Side-chain swaps in an antibody Fv modelled against YoeB

The most distinctive residue at this site on the endoribonuclease YoeB was a helix glutamate, whose negative charge met arginines from the antibody. The structures and outcomes here all came from computation, and none was tested experimentally.

Target sequence: MKQSNWQVKMVRSARGDLKKVRQSYLRDTFSEILATLKTNPFEETQSFEKLTPPAAGKYSRRLNGQHRVVYKVDKAKQIVTILSLSAWPHYK

Starting Fv: VH: EVQLVQSGRGLVRPGGSLRLSCAASGFTFSKHYMSWVRQGPGMGLEWVSTINPSGTLIYYVDSVKGRFTISRDNSKDTLFLHMTSLRAEDTAVYYCAKRYDVDGDSRYLDSWGQGTLVTVSS VL: DIVMTQSPSTLSASVGDRVTITCRASQSIGIFLAWYQQKPGKAPKLLMYKANILHTGVPSRFSGSGSGTEFTLTISSLQTDDFATYYCQKHSVGRYTFGPGTKVEIK

Backbone model:
């Protein structure tokens, strides 16, 4: 079976939140989201959503009822960049 | 209505092979993770394998790695488990199950097939 | 890996009894626990998810509680339809882990 291969990067400002997520019960949920991003960042699971405005090219996946993983996608380079691991980009 | 209809029972000798199927209806099969779960005689439930919608992420319990292959045909809404090098300990009822995962904080098996008895006996 | 345990392994009860089953996780799983009911010769049925949310069609005599590492399933007044084996379950990265089960038998 052939896997899609996306590189996943994270902005510096989200790295503190990553530590908190990995030390909490959300660690498994994040690990599944990360596995999804590496193979298909557009898979319609995990409450996948294209964020407004559409031209910004931002997407989210639900980490829990309050938190989301917000990311952008460079299709040409097959790079996913995680922008946030918190709820604030979803509610703003 | 969600339905998962599985292939009939299988009887096979140790070292043999068998392919189980699970035909899905009542939901968009191609958008859902699917799993196999088995239950030995008088035993509890044991998760066997999971496959994502595109078939690009696949997980197995350690005891079946290298012997079992999960696959799916999204054009026919069908899930498969190809079992090889079967052992007596693989004797079980094998269930296919659908994951409900449109809510990222909920991961549970919300619909199950009727089960397929696989007997591995000399 | 997170280990799931259940107690008791077997429980004998009469119709009308209040029944409580415990599930424990070796590490916190928050509220992300499901309960399944299984009768002999039948597929498991999802009973509850997120520790205490009843699946569609489940009678209100079933309730759940807990978070973190300890969870309970309660049947407030046991009915003949409730004699079955109950499994708790958690999920991690495409993998499912079931507890060993609690069999509820007629006394």
């Amino acid at each position: 079976m052939k896997q899609s291969n996306w590189q996943v990067k994270m902005v510096r400002s989200a790295r503190g939140d990553l530590k908190k997520v990995r030390q909490s019960y959300l660690r498994d949920t994040f690990s599944e989201i990360l596995a999804t991003l590496k193979t298909n960042p557009f898979e319609e699971t995990q409450s996948f959503e294209k964020l407004t405005p559409p031209a910004a090219g931002k997407y989210s996946r639900r980490l829990n009822g309050q938190h989301r993983v917000v990311y952008k996608v460079d299709k040409a380079k097959q790079i996913v960049t995680i922008l946030s691991l918190s709820a604030w980009p979803h509610y703003k | 209505e969600v339905q998962l209809v599985q292939s009939g029972r299988g009887l096979v000798r140790p070292g043999g092979s068998l392919r189980l199927s699970c035909a899905a209806s009542g939901f968009t099969f191609s958008k859902h993770y699917m799993s196999w779960v088995r239950q030995g005689p008088g035993m509890g439930l044991e998760w066997v394998s999971t496959i994502n919608p595109s078939g690009t992420l696949i997980y197995y319990v350690d005891s079946v790695k290298g012997r079992f292959t999960i696959s799916r045909d999204n054009s026919k809404d069908t899930l498969f488990l190809h079992m090889t090098s079967l052992r007596a300990e693989d004797t079980a009822v094998y269930y296919c199950a659908k994951r409900y995962d449109v809510d990222g904080d909920s991961r549970y098996l919300d619909s199950w097939g009727q089960g397929t008895l696989v007997t591995v006996s000399s | 890996d997170i280990v799931m345990t259940q107690s008791p392994s077997t429980l004998s009860a009469s119709v009308g009894d209040r029944v409580t089953i415990t599930c424990r996780a070796s590490q916190s799983i928050g509220i992300f626990l499901a309960w399944y009911q299984q009768k002999p010769g039948k597929a498991p049925k999802l009973l509850m998810y997120k520790a205490n949310i009843l699946h569609t069609g489940v009678p209100s005599r079933f309730s759940g509680s807990g978070s973190g590492t300890e969870f309970t399933l309660t049947i407030s007044s046991l009915q003949t339809d409730d004699f079955a084996t109950y499994y708790c379950q958690k999920h991690s990265v495409g993998r499912y882990t079931f507890g060993p089960g609690t069999k509820v038998e007629i006394k």

HC and LC mark the binder's heavy and light chains, each numbered sequentially. At the start, that glutamate, the target's Glu32, formed salt bridges with HC Arg99 and Arg107 of CDR-H3. CDR-H1 and CDR-H2 covered the target's Glu43 to Thr45 loop and its helical Ala35 and Thr39, while the light chain lay near its Tyr25, Asp28 and Ser31. Each trial was built on and compared with the best design so far, called the reference.

The first trial put lysine in place of HC Asp103, a CDR-H3 residue that grazed the target's Ser47 and Arg62. The swap was predicted to leave affinity about the same, and it was not kept. The lysine lay against Arg62. Since reversing the charge beside an arginine mattered so little, the aspartate's charge was probably contributing little.

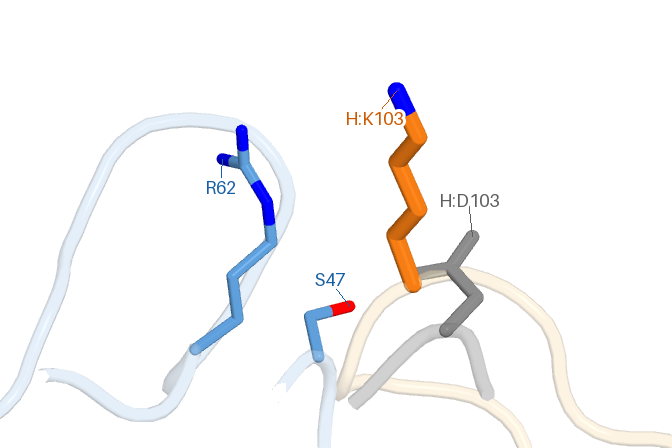
Lysine in place of HC Asp103 near the target's Ser47 and Arg62, with the old side chain gray, the new one orange and target residues blue. In every panel, a dashed line is a polar contact in that particular model; a bond that most other predictions lack is treated as absent in the text.

Next came valine in place of HC Leu57 and alanine in place of HC Gly104. The leucine rested on the target's Ala35 and Thr39, and the glycine, in CDR-H3, brushed its Thr29, Arg62 and Leu63. This binder was a far weaker predicted hit than the reference, with no dependable placement on the target. Valine may have fallen short of the helix, or alanine may have crowded a tight turn, but the pairing could not distinguish these.

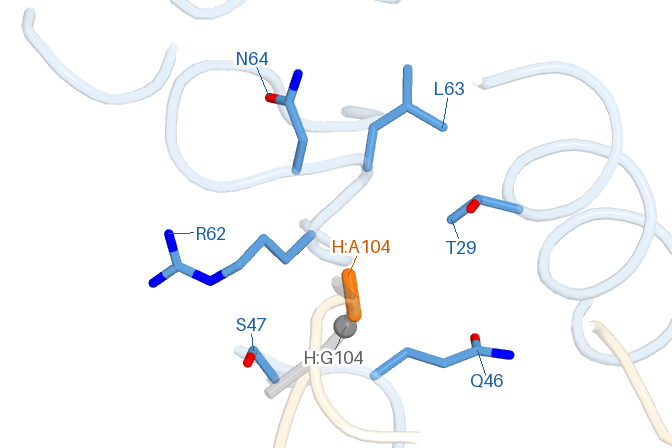
Alanine in place of HC Gly104, laid onto the earlier design's pose near the target's Thr29, Ser47, Arg62 and Leu63.

Another trial used histidine in place of HC Pro53, which sat against the target's Glu43 and Thr45. The variant's affinity was estimated to be far below that of the reference, and its binding position became uncertain. Proline is compact and restrains the backbone, so a larger, polar ring probably disturbed both the shape of CDR-H2 and its fit against the target loop.

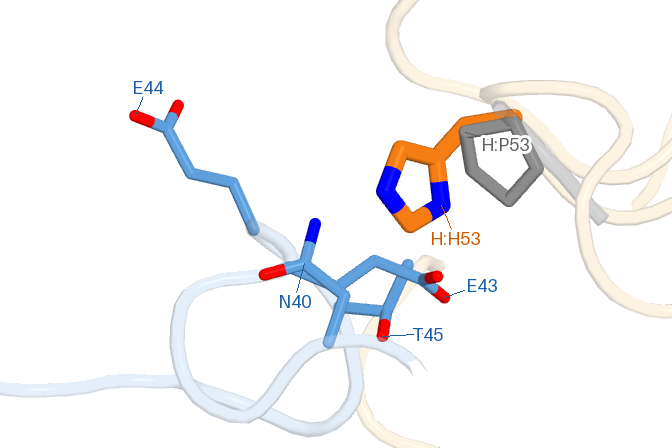
Histidine in place of HC Pro53, laid onto the earlier design's pose beside the target's Asn40, Glu43, Glu44 and Thr45.

Glutamate then went in place of HC Asp101, a CDR-H3 residue lying against the target's Thr45. Following this swap, the modelled complex was more stable, and the variant became the reference. The glutamate touched Thr45 and Gln46 only lightly, while LC Phe32 picked up contact with the target's Leu26. An extra methylene may have let the same charge sit more comfortably, though such light contacts did not fully explain the gain.

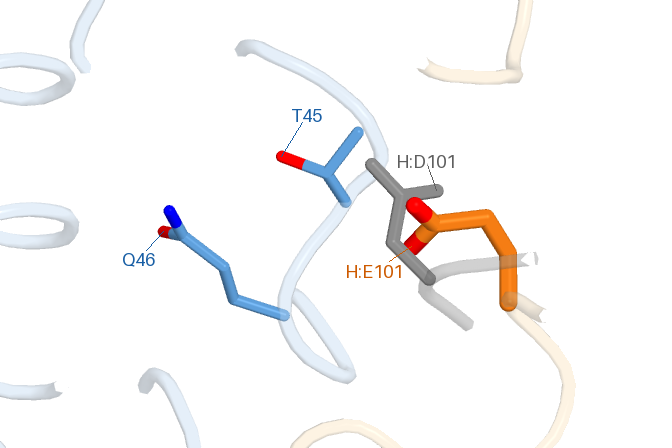
Glutamate in place of HC Asp101, with the target's Thr45 and Gln46.

On the light chain, aspartate in place of LC Gly30 was paired with methionine in place of LC Ser92. The glycine skimmed the target's Tyr25, and the serine sat against its Asp28 and hydrogen-bonded to it. The prediction pointed to a worse binder. The new aspartate hydrogen-bonded to Tyr25 and LC Val93 gained contact with the target's Glu32, but methionine lay on Asp28 without the serine's bond. Also lost were the Leu26 contact and a backbone hydrogen bond that the reference made from HC Gly104 to the target's Ser47. The losses apparently outweighed the gains, though neither swap could be blamed individually.

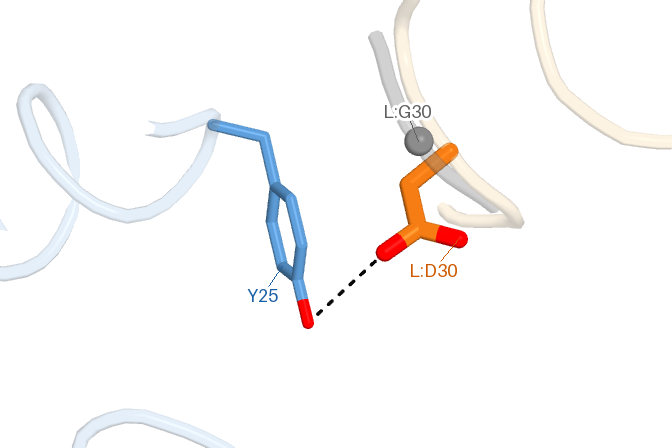
Aspartate in place of LC Gly30, beside the target's Tyr25.

The following trial put isoleucine in place of HC Val102, which had no consistent target contact in the reference. This was predicted to decrease affinity. Isoleucine made no consistent contact either, so the contacts offered no explanation. An effect on the shape of CDR-H3 was one possibility.

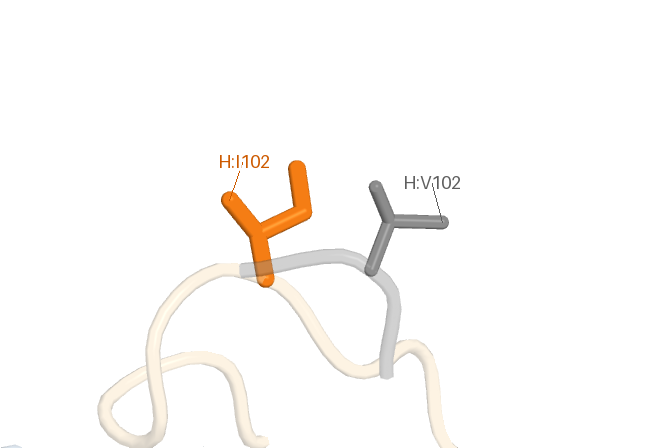
Isoleucine in place of HC Val102, with no target residue close enough to draw.

Serine in place of HC Tyr33 was then combined with histidine in place of LC Val93. In the reference, the tyrosine hydrogen-bonded to the target's Glu32 and lay on its Thr45, while the valine rested on its Asp28. The result was a much weaker predicted hit, with no reliable bound arrangement. Serine is probably too short to span the helix and loop as tyrosine did, and histidine may have been awkward in the valine's space. Either could have been responsible.

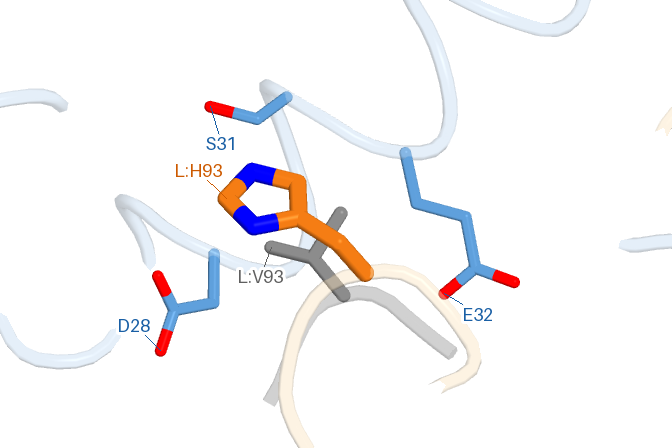
Histidine in place of LC Val93, near the target's Asp28, Ser31 and Glu32.

A further trial placed arginine in place of HC Tyr33 and glycine in place of HC Asp103, altering the tyrosine that touched the target's Glu32 and Thr45 and the aspartate that grazed its Ser47 and Arg62. Estimated affinity fell far below the reference, and the complex could not be modelled with confidence. Position 103 had tolerated lysine and both tyrosine replacements had fared badly, which cast suspicion on losing the ring. Still, glycine could have loosened CDR-H3, and the tyrosine was never swapped alone.

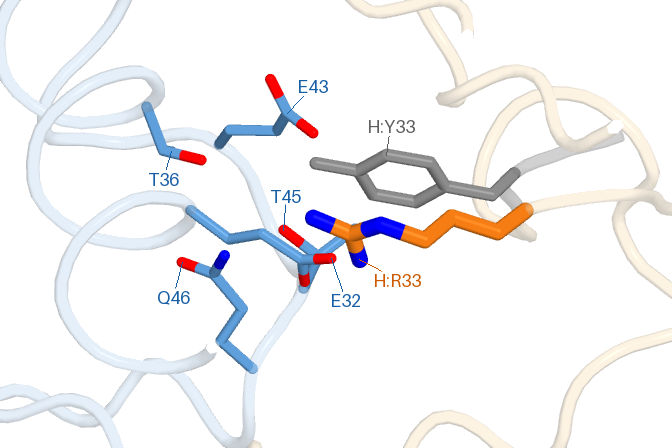
Arginine in place of HC Tyr33, among the target's Glu32, Thr36, Glu43, Thr45 and Gln46.

Then came phenylalanine in place of HC Leu57, on the target's Ala35 and Thr39, with tyrosine in place of HC Gly104, whose backbone bonded to the target's Ser47. After these swaps the complex was predicted to be far less stable, with no convincing placement. Either ring may have been too bulky, especially one introduced where there had been no side chain.

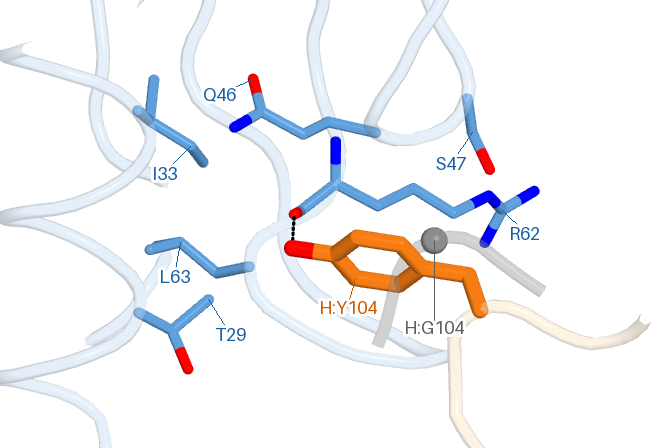
Tyrosine in place of HC Gly104, near the target's Thr29, Ile33, Gln46, Ser47, Arg62 and Leu63.

In CDR-L3, lysine in place of LC Ser92 went in with arginine in place of LC Val93. Both old residues lay against the target's Asp28, the serine also hydrogen-bonding to it. The model indicated a far worse binder and gave no trustworthy bound structure. Positive charges might seem suited to the target's Asp28 and Glu32, but these long side chains probably needed more room than the closely seated loop offered.

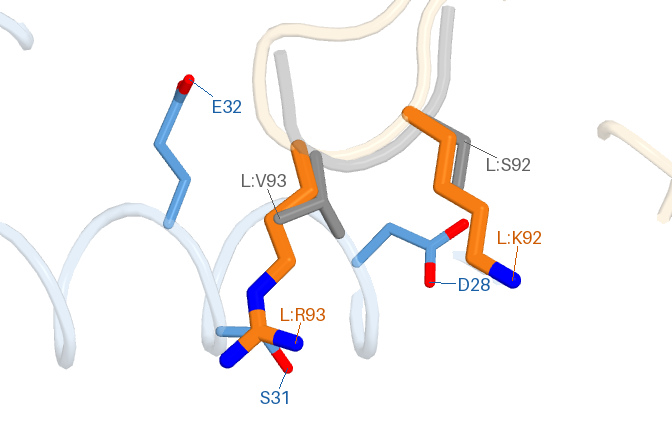
Arginine in place of LC Val93 and lysine in place of LC Ser92, facing the target's Asp28, Ser31 and Glu32.

Lysine in place of HC Arg107, which formed a salt bridge with the target's Glu32, was tried with leucine in place of LC Ile29, which just reached its Tyr25. Together they lowered predicted affinity. Lysine kept the salt bridge, leucine still skimmed Tyr25, and HC Ser54 gained a hydrogen bond to the target's Glu43. However, the Gly104 bond to Ser47 and the LC Phe32 contact with Leu26 disappeared. Arginine's broad guanidinium may have positioned the loop better than lysine's amine, or the leucine may have shifted CDR-L1.

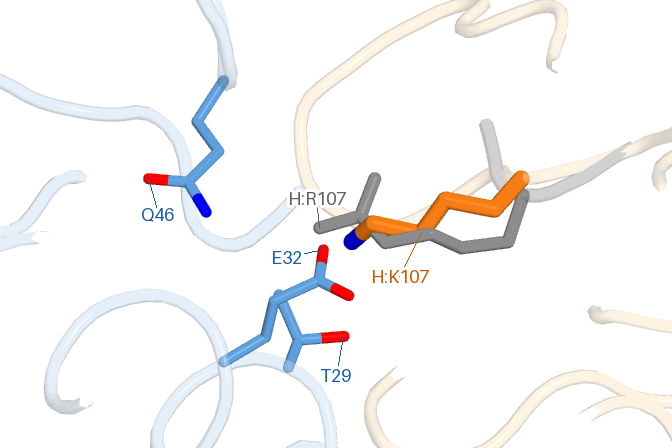
Lysine in place of HC Arg107, with the target's Thr29, Glu32 and Gln46.

The next trial set valine in place of HC Thr56, which rested on the target's Thr39, and glycine in place of HC Ser106, which had no lasting target contact. This binder was a stronger predicted hit and became the reference. Valine kept the Thr39 contact, glycine still had no lasting contact, and the backbone of LC Gly94 gained a hydrogen bond to the target's Glu32. A methyl replacing a hydroxyl may have suited Thr39, or glycine may have let the loops settle closer. The credit belonged to the pair.

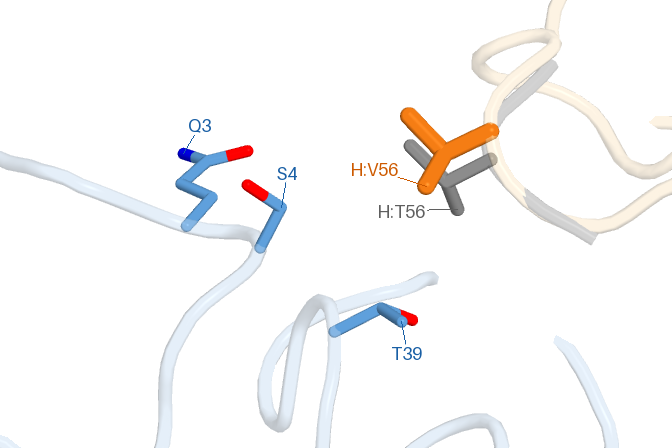
Valine in place of HC Thr56, near the target's Gln3, Ser4 and Thr39.

In CDR-L1, valine in place of LC Ile29 was combined with glycine in place of LC Phe32. The isoleucine brushed the target's Tyr25, and the phenylalanine lay against its Tyr25, Leu26 and Asn64. Affinity was estimated to be higher, and both swaps entered the reference. Valine still brushed Tyr25, but glycine kept none of the ring's contacts, and the HC Gly104 bond to the target's Ser47 was lost. Those changes did not explain the gain, although removing bulk might have allowed a better fit elsewhere.

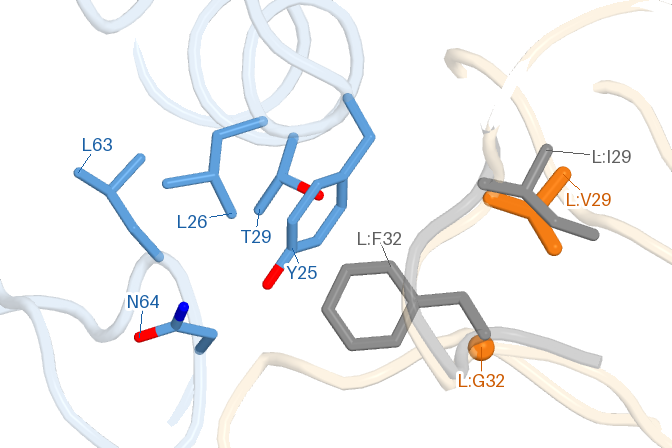
Glycine in place of LC Phe32 and valine in place of LC Ile29, near the target's Tyr25, Leu26, Thr29, Leu63 and Asn64.

Another trial restored threonine in place of HC Val56 and aspartate in place of HC Glu101. The valine sat on the target's Thr39, and the glutamate by then hydrogen-bonded to the backbone of its Gln46. The resulting complex was modelled as less stable. Threonine only grazed Thr39, aspartate only grazed Thr45 and Gln46, and LC His91 and Gly94 lost their hydrogen bonds to the target's Glu32. Aspartate was probably too short for the backbone bond, consistent with the earlier single swap, though threonine may have contributed.

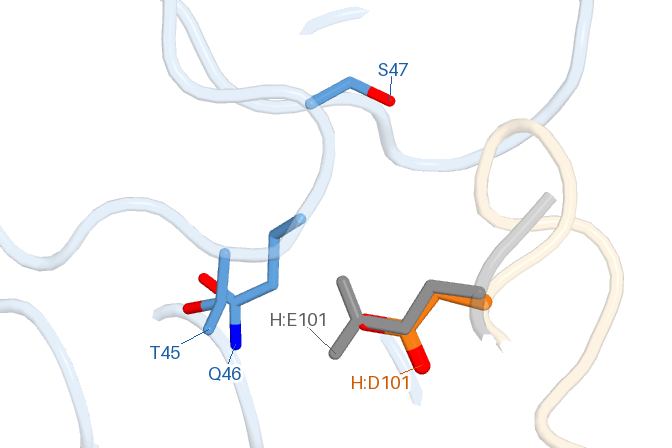
Aspartate in place of HC Glu101, with the target's Thr45, Gln46 and Ser47.

Phenylalanine in place of HC Leu57, against the target's Ala35 and Thr39, was also tried alone. The prediction was a far worse binder whose position on the target was unresolved. The ring was therefore enough to do the damage without any swap at Gly104, probably because it fitted the helix surface less well than leucine's flexible, branched chain.

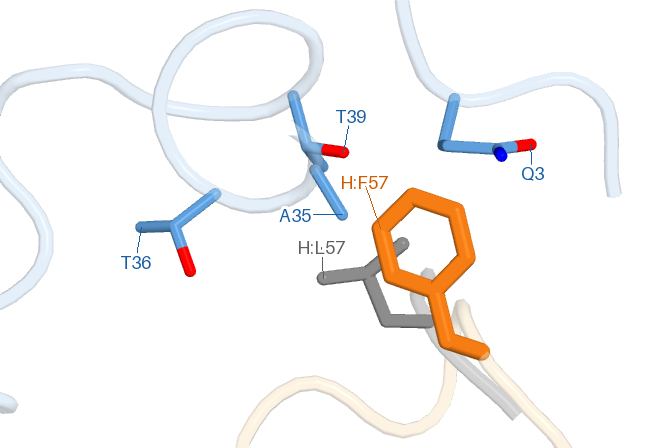
Phenylalanine in place of HC Leu57, near the target's Gln3, Ala35, Thr36 and Thr39.

The best design overall carried HC Val56, Glu101 and Gly106 with LC Val29 and Gly32. It was predicted to bind far better than the starting Fv, with a confidently modelled interface.

Final Fv: VH: EVQLVQSGRGLVRPGGSLRLSCAASGFTFSKHYMSWVRQGPGMGLEWVSTINPSGVLIYYVDSVKGRFTISRDNSKDTLFLHMTSLRAEDTAVYYCAKRYEVDGDGRYLDSWGQGTLVTVSS VL: DIVMTQSPSTLSASVGDRVTITCRASQSVGIGLAWYQQKPGKAPKLLMYKANILHTGVPSRFSGSGSGTEFTLTISSLQTDDFATYYCQKHSVGRYTFGPGTKVEIK

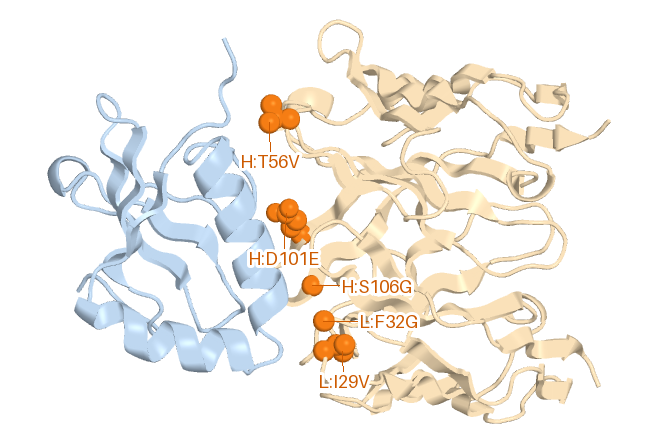
The whole final complex, with the target pale blue, the binder pale orange and the side chains that differ from the start as orange spheres.

For this target, the predictions favored surrounding Glu32 with salt bridges from HC Arg99 and Arg107 and hydrogen bonds from LC His91 and the LC Gly94 backbone. Beside it, the target's Asp28 was best met by a small hydroxyl at LC Ser92 and a compact hydrophobe at LC Val93. Its Ala35 and Thr39 suited aliphatic side chains, HC Leu57 and Val56. Along its Glu43 to Gln46 loop, the favored design had a salt bridge from HC Lys31, a hydrogen bond from HC Asn52, the rings of HC Tyr33 and Pro53, and HC Glu101 long enough to reach the backbone. HC Asp103 and Asp105 held the target's Gly65 backbone, and LC Gln27 bonded to its Arg27, though several of these positions were never varied.

The clearest things to avoid, each isolated in a prediction, were phenylalanine at HC 57, histidine at HC 53 and, less severely, isoleucine at HC 102. Evidence from paired swaps also argued against replacing HC Tyr33, enlarging HC Gly104 or putting long basic side chains at LC 92 and 93. Neither complementary charge nor extra contact guaranteed a gain, and the favored design managed without an aromatic ring at LC 32.